Q: A lysine on one of the target's strands lies beside a patch of methionines and leucines, placing a charge at the edge of a greasy site. The protein is phosphopantetheine adenylyltransferase from Corynebacterium.

Its sequence is: MRVVCPGSFDPITLGHLDIFTRAAANWEEVVVLVTYNPNKNGLFTAEERVELIEKSIAAIPNGPKNITVDTWDKLLVDYLNENNIQAMVKGLRSSLDYEYELPMAQMNQRLSGAETYFLLTSPEYGYVSSTLCKEVAKYGGDVSGLLPEPVVAAVEEKFRG

The starting minibinder is: GRRELISEIAVSPRIVMTIFEDLDASEPRYDVTVSYEVDGEVVDELTFENVPEKALARFVFLFEVGGYGEGEDDFEEFLEDLREIYEEEQ

Predicted structure:
Amino acid sequence: MRVVCPGSFDPITLGHLDIFTRAAANWEEVVVLVTYNPNKNGLFTAEERVELIEKSIAAIPNGPKNITVDTWDKLLVDYLNENNIQAMVKGLRSSLDYEYELPMAQMNQRLSGAETYFLLTSPEYGYVSSTLCKEVAKYGGDVSGLLPEPVVAAVEEKFRG
Amino acid sequence: GRRELISEIAVSPRIVMTIFEDLDASEPRYDVTVSYEVDGEVVDELTFENVPEKALARFVFLFEVGGYGEGEDDFEEFLEDLREIYEEEQ
């Protein structure tokens, strides 16, 4: 079965990479799908996000071979239907994530019929988010150990100018 | 007509979308209230009436991808994006 891991990934974090790796161990094929609001500017373009994700996966020693990366700027349900994908995989870091994700997953199931599988994020990444990492980097903090190495370099470059 | 609460989705501590289904409509139709809350109290809100299912899917998608701040100006920006969708799907 093919599954999709949707998200903005602006940027990808070690928490995301952990979820992708675990999804790749449990399903035959995983699509990491960069979704974004075309009316909003992120830190990275969709193309930059794809490149960073691909580099991060490639850097995993003896890493998964069944992950592809794609972008989508329309409804997730349309991507699922066009690609014959019937399941999503998302990570949960906390009970607060669950409070936000449960109603969303139920609504997506109602509107598309797609199931959402939740994987529990490893405790060491429980506080890691793209937003936190961007805040830390904005004020000159060290994001090593929060982001994949290729992503650390890219984030530092964005805030140098 | 009869209305049933089907979801309440919090995008942030301050922005909540509440979705009711119109049980008497001949096709799937929804009333969607988007509220700005401060300290548990509704400060401002807008209801989109008779929302078709495709518009609802687009509303939910915007909540999912996010990118909006938590201030009142950010709430107004979110409403404008929803209004554009609402008008497009009429």

How do they meet?

A: Every structure and binding effect here is inferred by computation rather than observed. The binder's first strand and first helix cover the target's L75, Y100, M104, M107 and L111, while binder E64 pairs with that lysine, K90. Each candidate makes one replacement in the template, the best binder so far.

Q: Binder A10, on the first strand, rests against target Y100. After A10Y, does the binder hold on more or less avidly?

A: Apparently neither; predicted binding is unchanged, so the template stays. The tyrosine also rests on Y100, and its extra bulk finds no new partner.

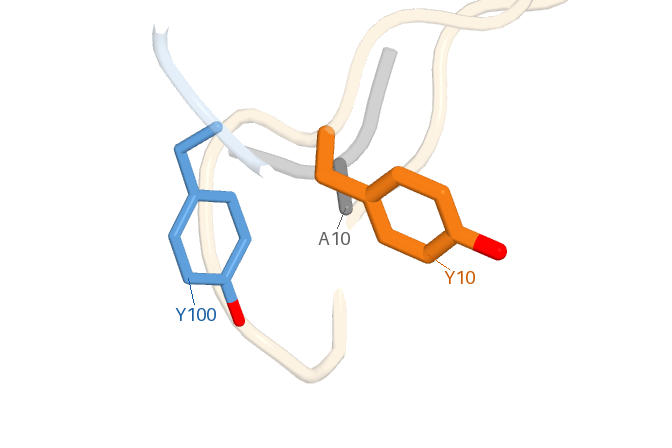
A10Y beside target Y100, with the old side chain gray, the new one orange and the target residue blue. Throughout, dashed lines are the polar contacts of just the one model drawn; some don't hold up in repeat predictions, and the text doesn't count them.

Q: V60, on the binder's first helix, touches target M107 and L111. If I introduce V60I, does binding go down?

A: No, it is predicted to hold steady. Isoleucine touches target M104 and M107, while binder S7 and I19 reach M107 and binder L56 reaches L111. The hydrophobic packing seems to be redistributed without net gain.

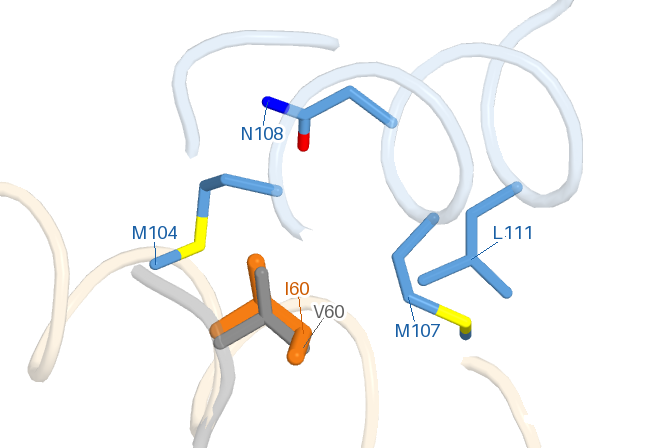
V60I among target M104, M107, N108 and L111.

Q: Binder Y30, on the third strand, only grazes target R110. Rank Y30K against the template: which binds more strongly?

A: The template does, in the prediction. This candidate has no reliably modelled placement, so its contacts cannot explain the loss.

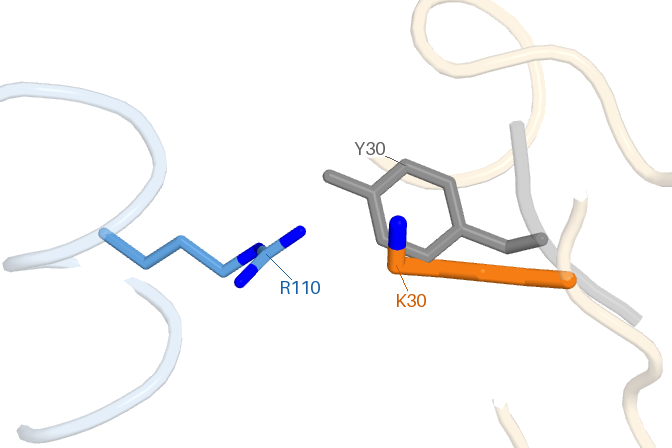
Y30K near target R110.

Q: What does Y30Q, at that same glancing contact, do to the strength of the complex?

A: It is expected to weaken it, again leaving the placement uncertain. Glutamine is neutral, so repulsion from target R110 cannot account for both results.

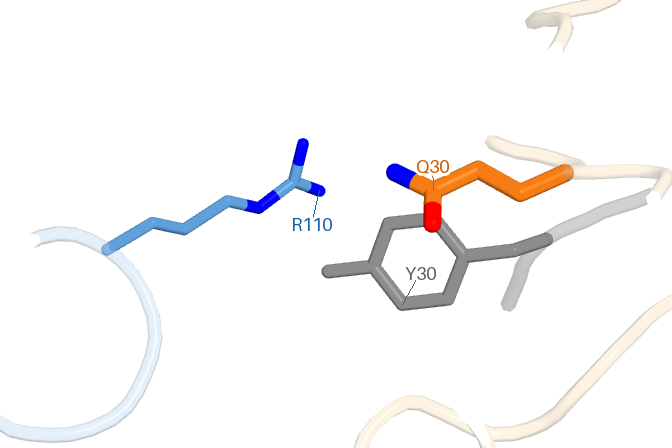
Y30Q near target R110.

Q: P13, in a binder loop, brushes target Y100. Does P13E weaken or strengthen the association?

A: Neither, as modelled. The glutamate finds no lasting partner, and binder A10 loses touch with Y100. The proline probably adds little to binding.

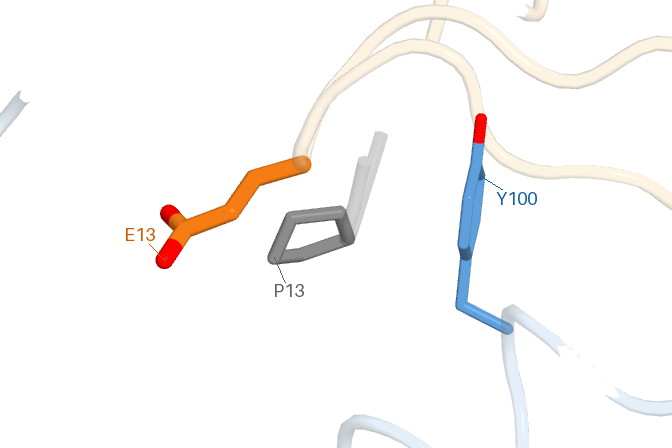
P13E near target Y100.

Q: Binder E21, on the second strand, forms a salt bridge with target R110. After E21Q, is binding more or less avid?

A: Predicted binding looks about the same. Glutamine hydrogen-bonds to R110, which suggests that a neutral polar partner can stand in for the charge.

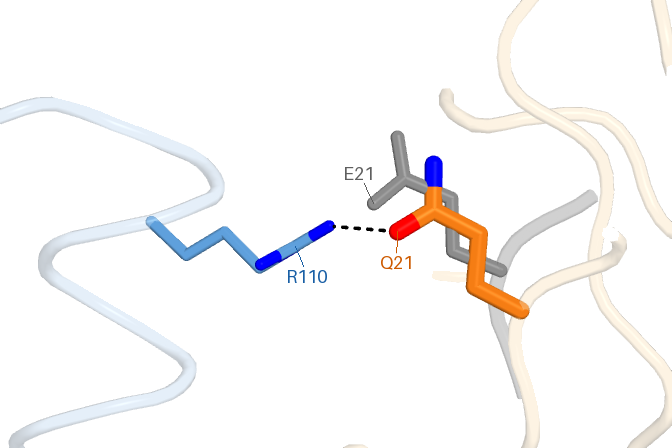
E21Q beside target R110.

Q: R58, on the binder's first helix, leans on target L75. If I introduce R58W, does binding drop?

A: No, computed binding stays level. Tryptophan covers target K74 and L75, and binder I9 and I19 gain contacts with target P103 and M107, respectively. The contacts do not explain why this brings no benefit.

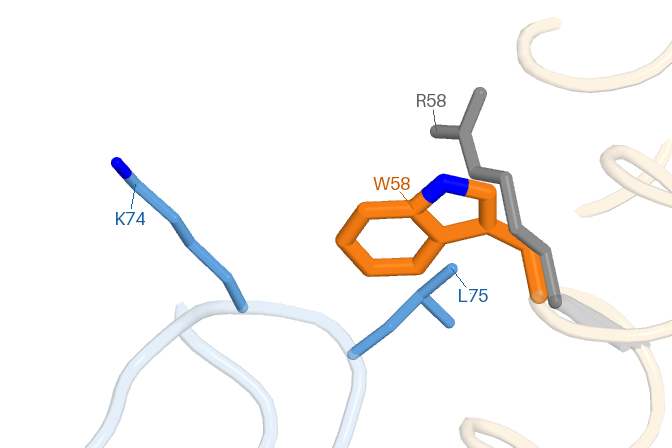
R58W beside target K74 and L75.

Q: Back at binder Y30, which skims target R110, which binds more strongly, Y30A or the template?

A: The template is predicted to, and the candidate's placement is uncertain. Charged, polar and small replacements all lose ground, so the tyrosine ring may support the binder's own fold.

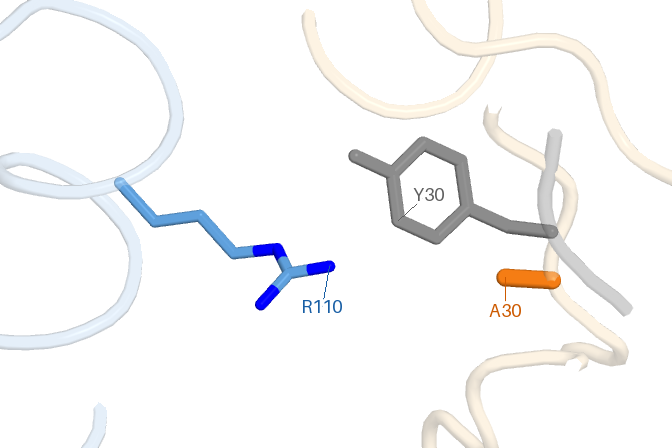
Y30A near target R110.

Q: Binder A57, on the first helix, hardly reaches target L75 and L111. What does A57R do to the strength of the complex?

A: Nothing notable is predicted. On the target, the arginine lies against L75, pairs with D78 and hydrogen-bonds to the L111 backbone. Binder V60 also gains contact with L75, and binder E64 bonds to the target's L76 backbone. However, binder R58 leaves L75, E64 loses its bridge to target K90, and binder Y68 loses its bond to target N37. The gains and losses plausibly cancel.

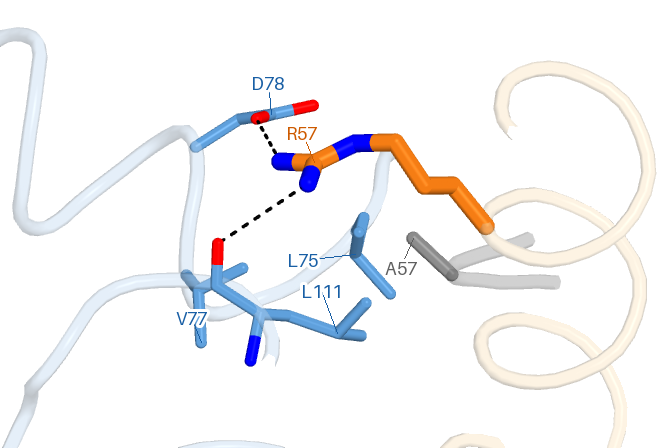
A57R among target L75, V77, D78 and L111.

Q: F63, on the same binder helix, has no consistent contact with the target. Does F63V weaken or strengthen the association?

A: It strengthens the predicted association, and this candidate becomes the template. Valine nestles against target M104, binder Y30 hydrogen-bonds to target R110, and the backbone of binder G67 bonds to target K40. The smaller side chain may let the helix seat better.

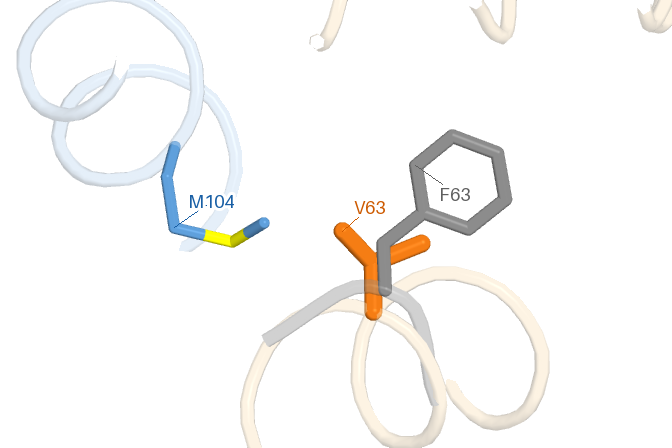
F63V beside target M104.

Q: Nearby, binder F61 lies against target K74 and L75. After F61N, does the binder attach more or less avidly?

A: More avidly, the prediction suggests, so F61N joins F63V in the template. Asparagine still touches L75 and hydrogen-bonds to the backbone of target L76. Binder E64 now packs against L76, though binder Y30 loses its bond to target R110. Satisfying a backbone polar group probably suits this loop better than covering it with a ring.

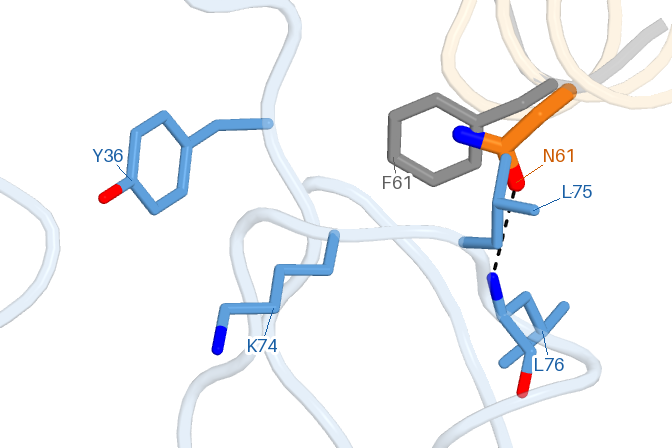
F61N among target Y36, K74, L75 and L76.

Q: D81, on the binder's second helix, hydrogen-bonds to target N39. If I introduce D81E, does binding go down?

A: No, it is expected to hold steady, and the template keeps D81. The longer acid bonds to target N37 instead, apparently an even trade.

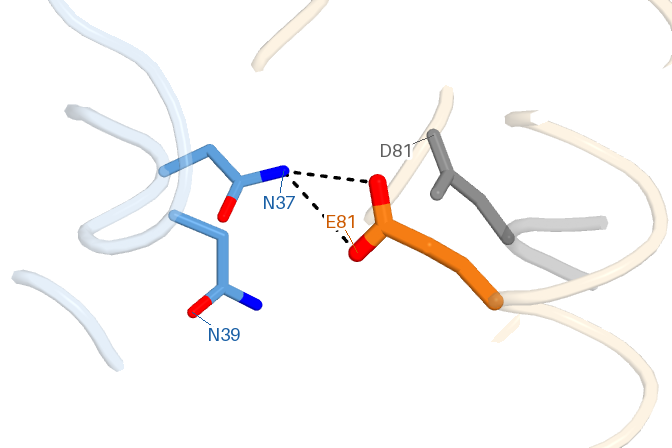
D81E beside target N37 and N39.

Q: Binder S12, on the first strand, just brushes target Y100. How does S12F rank against the template?

A: The template binds far more strongly, as modelled. Phenylalanine finds no stable target contact. Binder V63 gains packing and a backbone hydrogen bond with Y100, but binder A10 loses Y100 and binder I9 loses target M107. The ring may push the strand out of position.

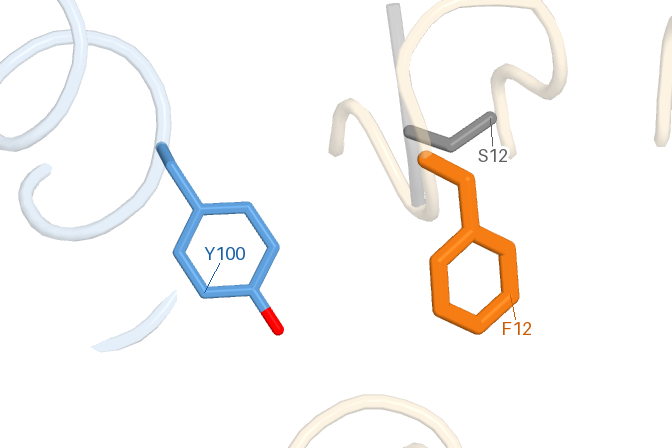
S12F near target Y100.

Q: Binder A10 still rests on target Y100. What does A10R do to the strength of the complex?

A: It is predicted to strengthen it, and A10R enters the template. Arginine keeps the Y100 contact and adds a salt bridge to target E99. Its reach and charge probably supply what tyrosine could not, although A10Y belongs to an earlier template.

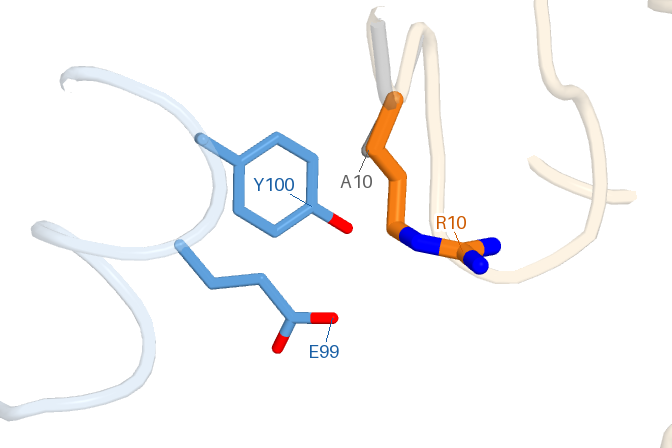
A10R beside target E99 and Y100.

Q: On the binder's first helix, E64 touches target L76 and M104, pairs with K90 and hydrogen-bonds to N108. Does E64I weaken or strengthen the association?

A: It greatly weakens the computed association. Isoleucine keeps the packing but loses both polar links. New bonds from binder N61 to the target's K74 backbone and from binder D81 to target K40 do not compensate. The likely cost is leaving K90 and N108 without their partner beside a greasy side chain.

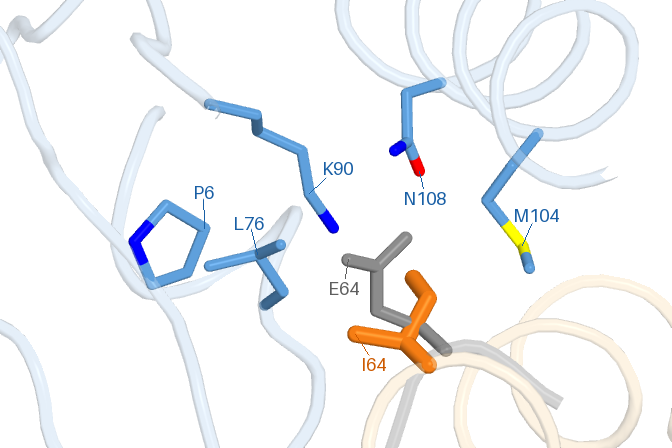
E64I among target P6, L76, K90, M104 and N108.

Q: Take binder S12 again, at the fringe of target Y100. After S12Y, is binding more or less avid?

A: Far less avid, by prediction. Tyrosine does pack against Y100, yet fares poorly, as phenylalanine does. This position seems to have too little room for an aromatic ring, though the contacts alone do not show that.

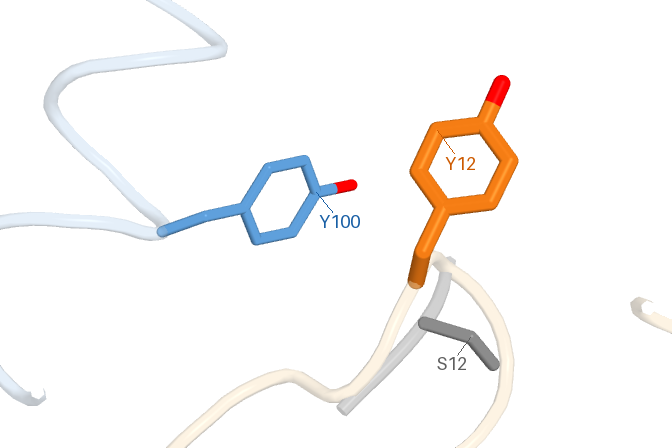
S12Y beside target Y100.

Q: Binder I6, on the first strand, lies against target M107 and R110. If I introduce I6E, does binding go down?

A: Yes, predicted binding drops, so I6 stays. Glutamate forms a salt bridge with R110 but gives up M107. Hydrophobic cover probably matters more here, especially as binder E21 already offers R110 an acid.

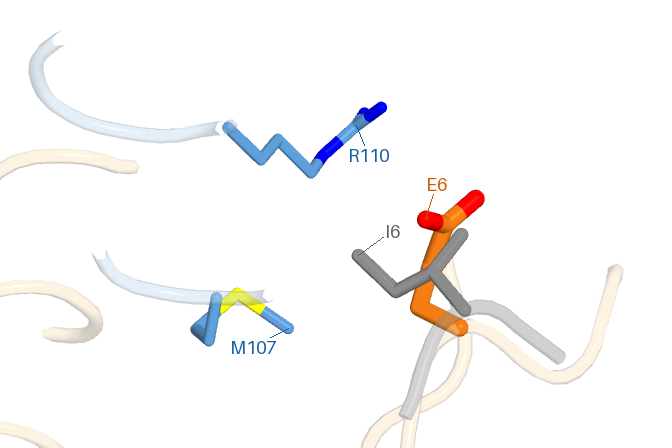
I6E beside target M107 and R110.

Q: Which design comes out best overall?

A: The one carrying F63V, F61N and A10R. It is predicted to bind far better than the start, and its interface is modelled with confidence.

Its sequence is: GRRELISEIRVSPRIVMTIFEDLDASEPRYDVTVSYEVDGEVVDELTFENVPEKALARFVNLVEVGGYGEGEDDFEEFLEDLREIYEEEQ

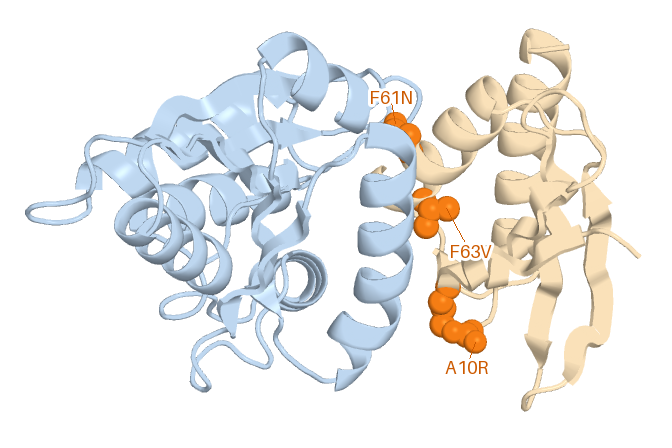
The final complex, with the target pale blue, the binder pale orange and the side chains that differ from the start as orange spheres.

Q: So what does this target want from a binder?

A: The predictions favor a core of aliphatic side chains, binder I6, I9, V60 and V63, over the target's helical patch of M104, M107 and L111. Valine does better than phenylalanine at binder position 63, while 60 accepts valine or isoleucine.

Around that core, they favor well-matched polar groups: binder E64 for target K90 and N108, binder N61 for the target's L76 backbone, and binder R10 for target E99 and Y100. Binder E21 meets target R110, where glutamine also serves. Binder R58 covers target L75, and binder Y68 and E77 meet target K40, though no candidate tests those last two positions.

The predictions argue most strongly against aromatic rings at binder position 12 and against trading the acid at 64 for a hydrophobe such as isoleucine. They also disfavor an acid at 6 and the loss of Y30, however little it touches the target. Extra contacts alone, as with R58W, bring no expected gain.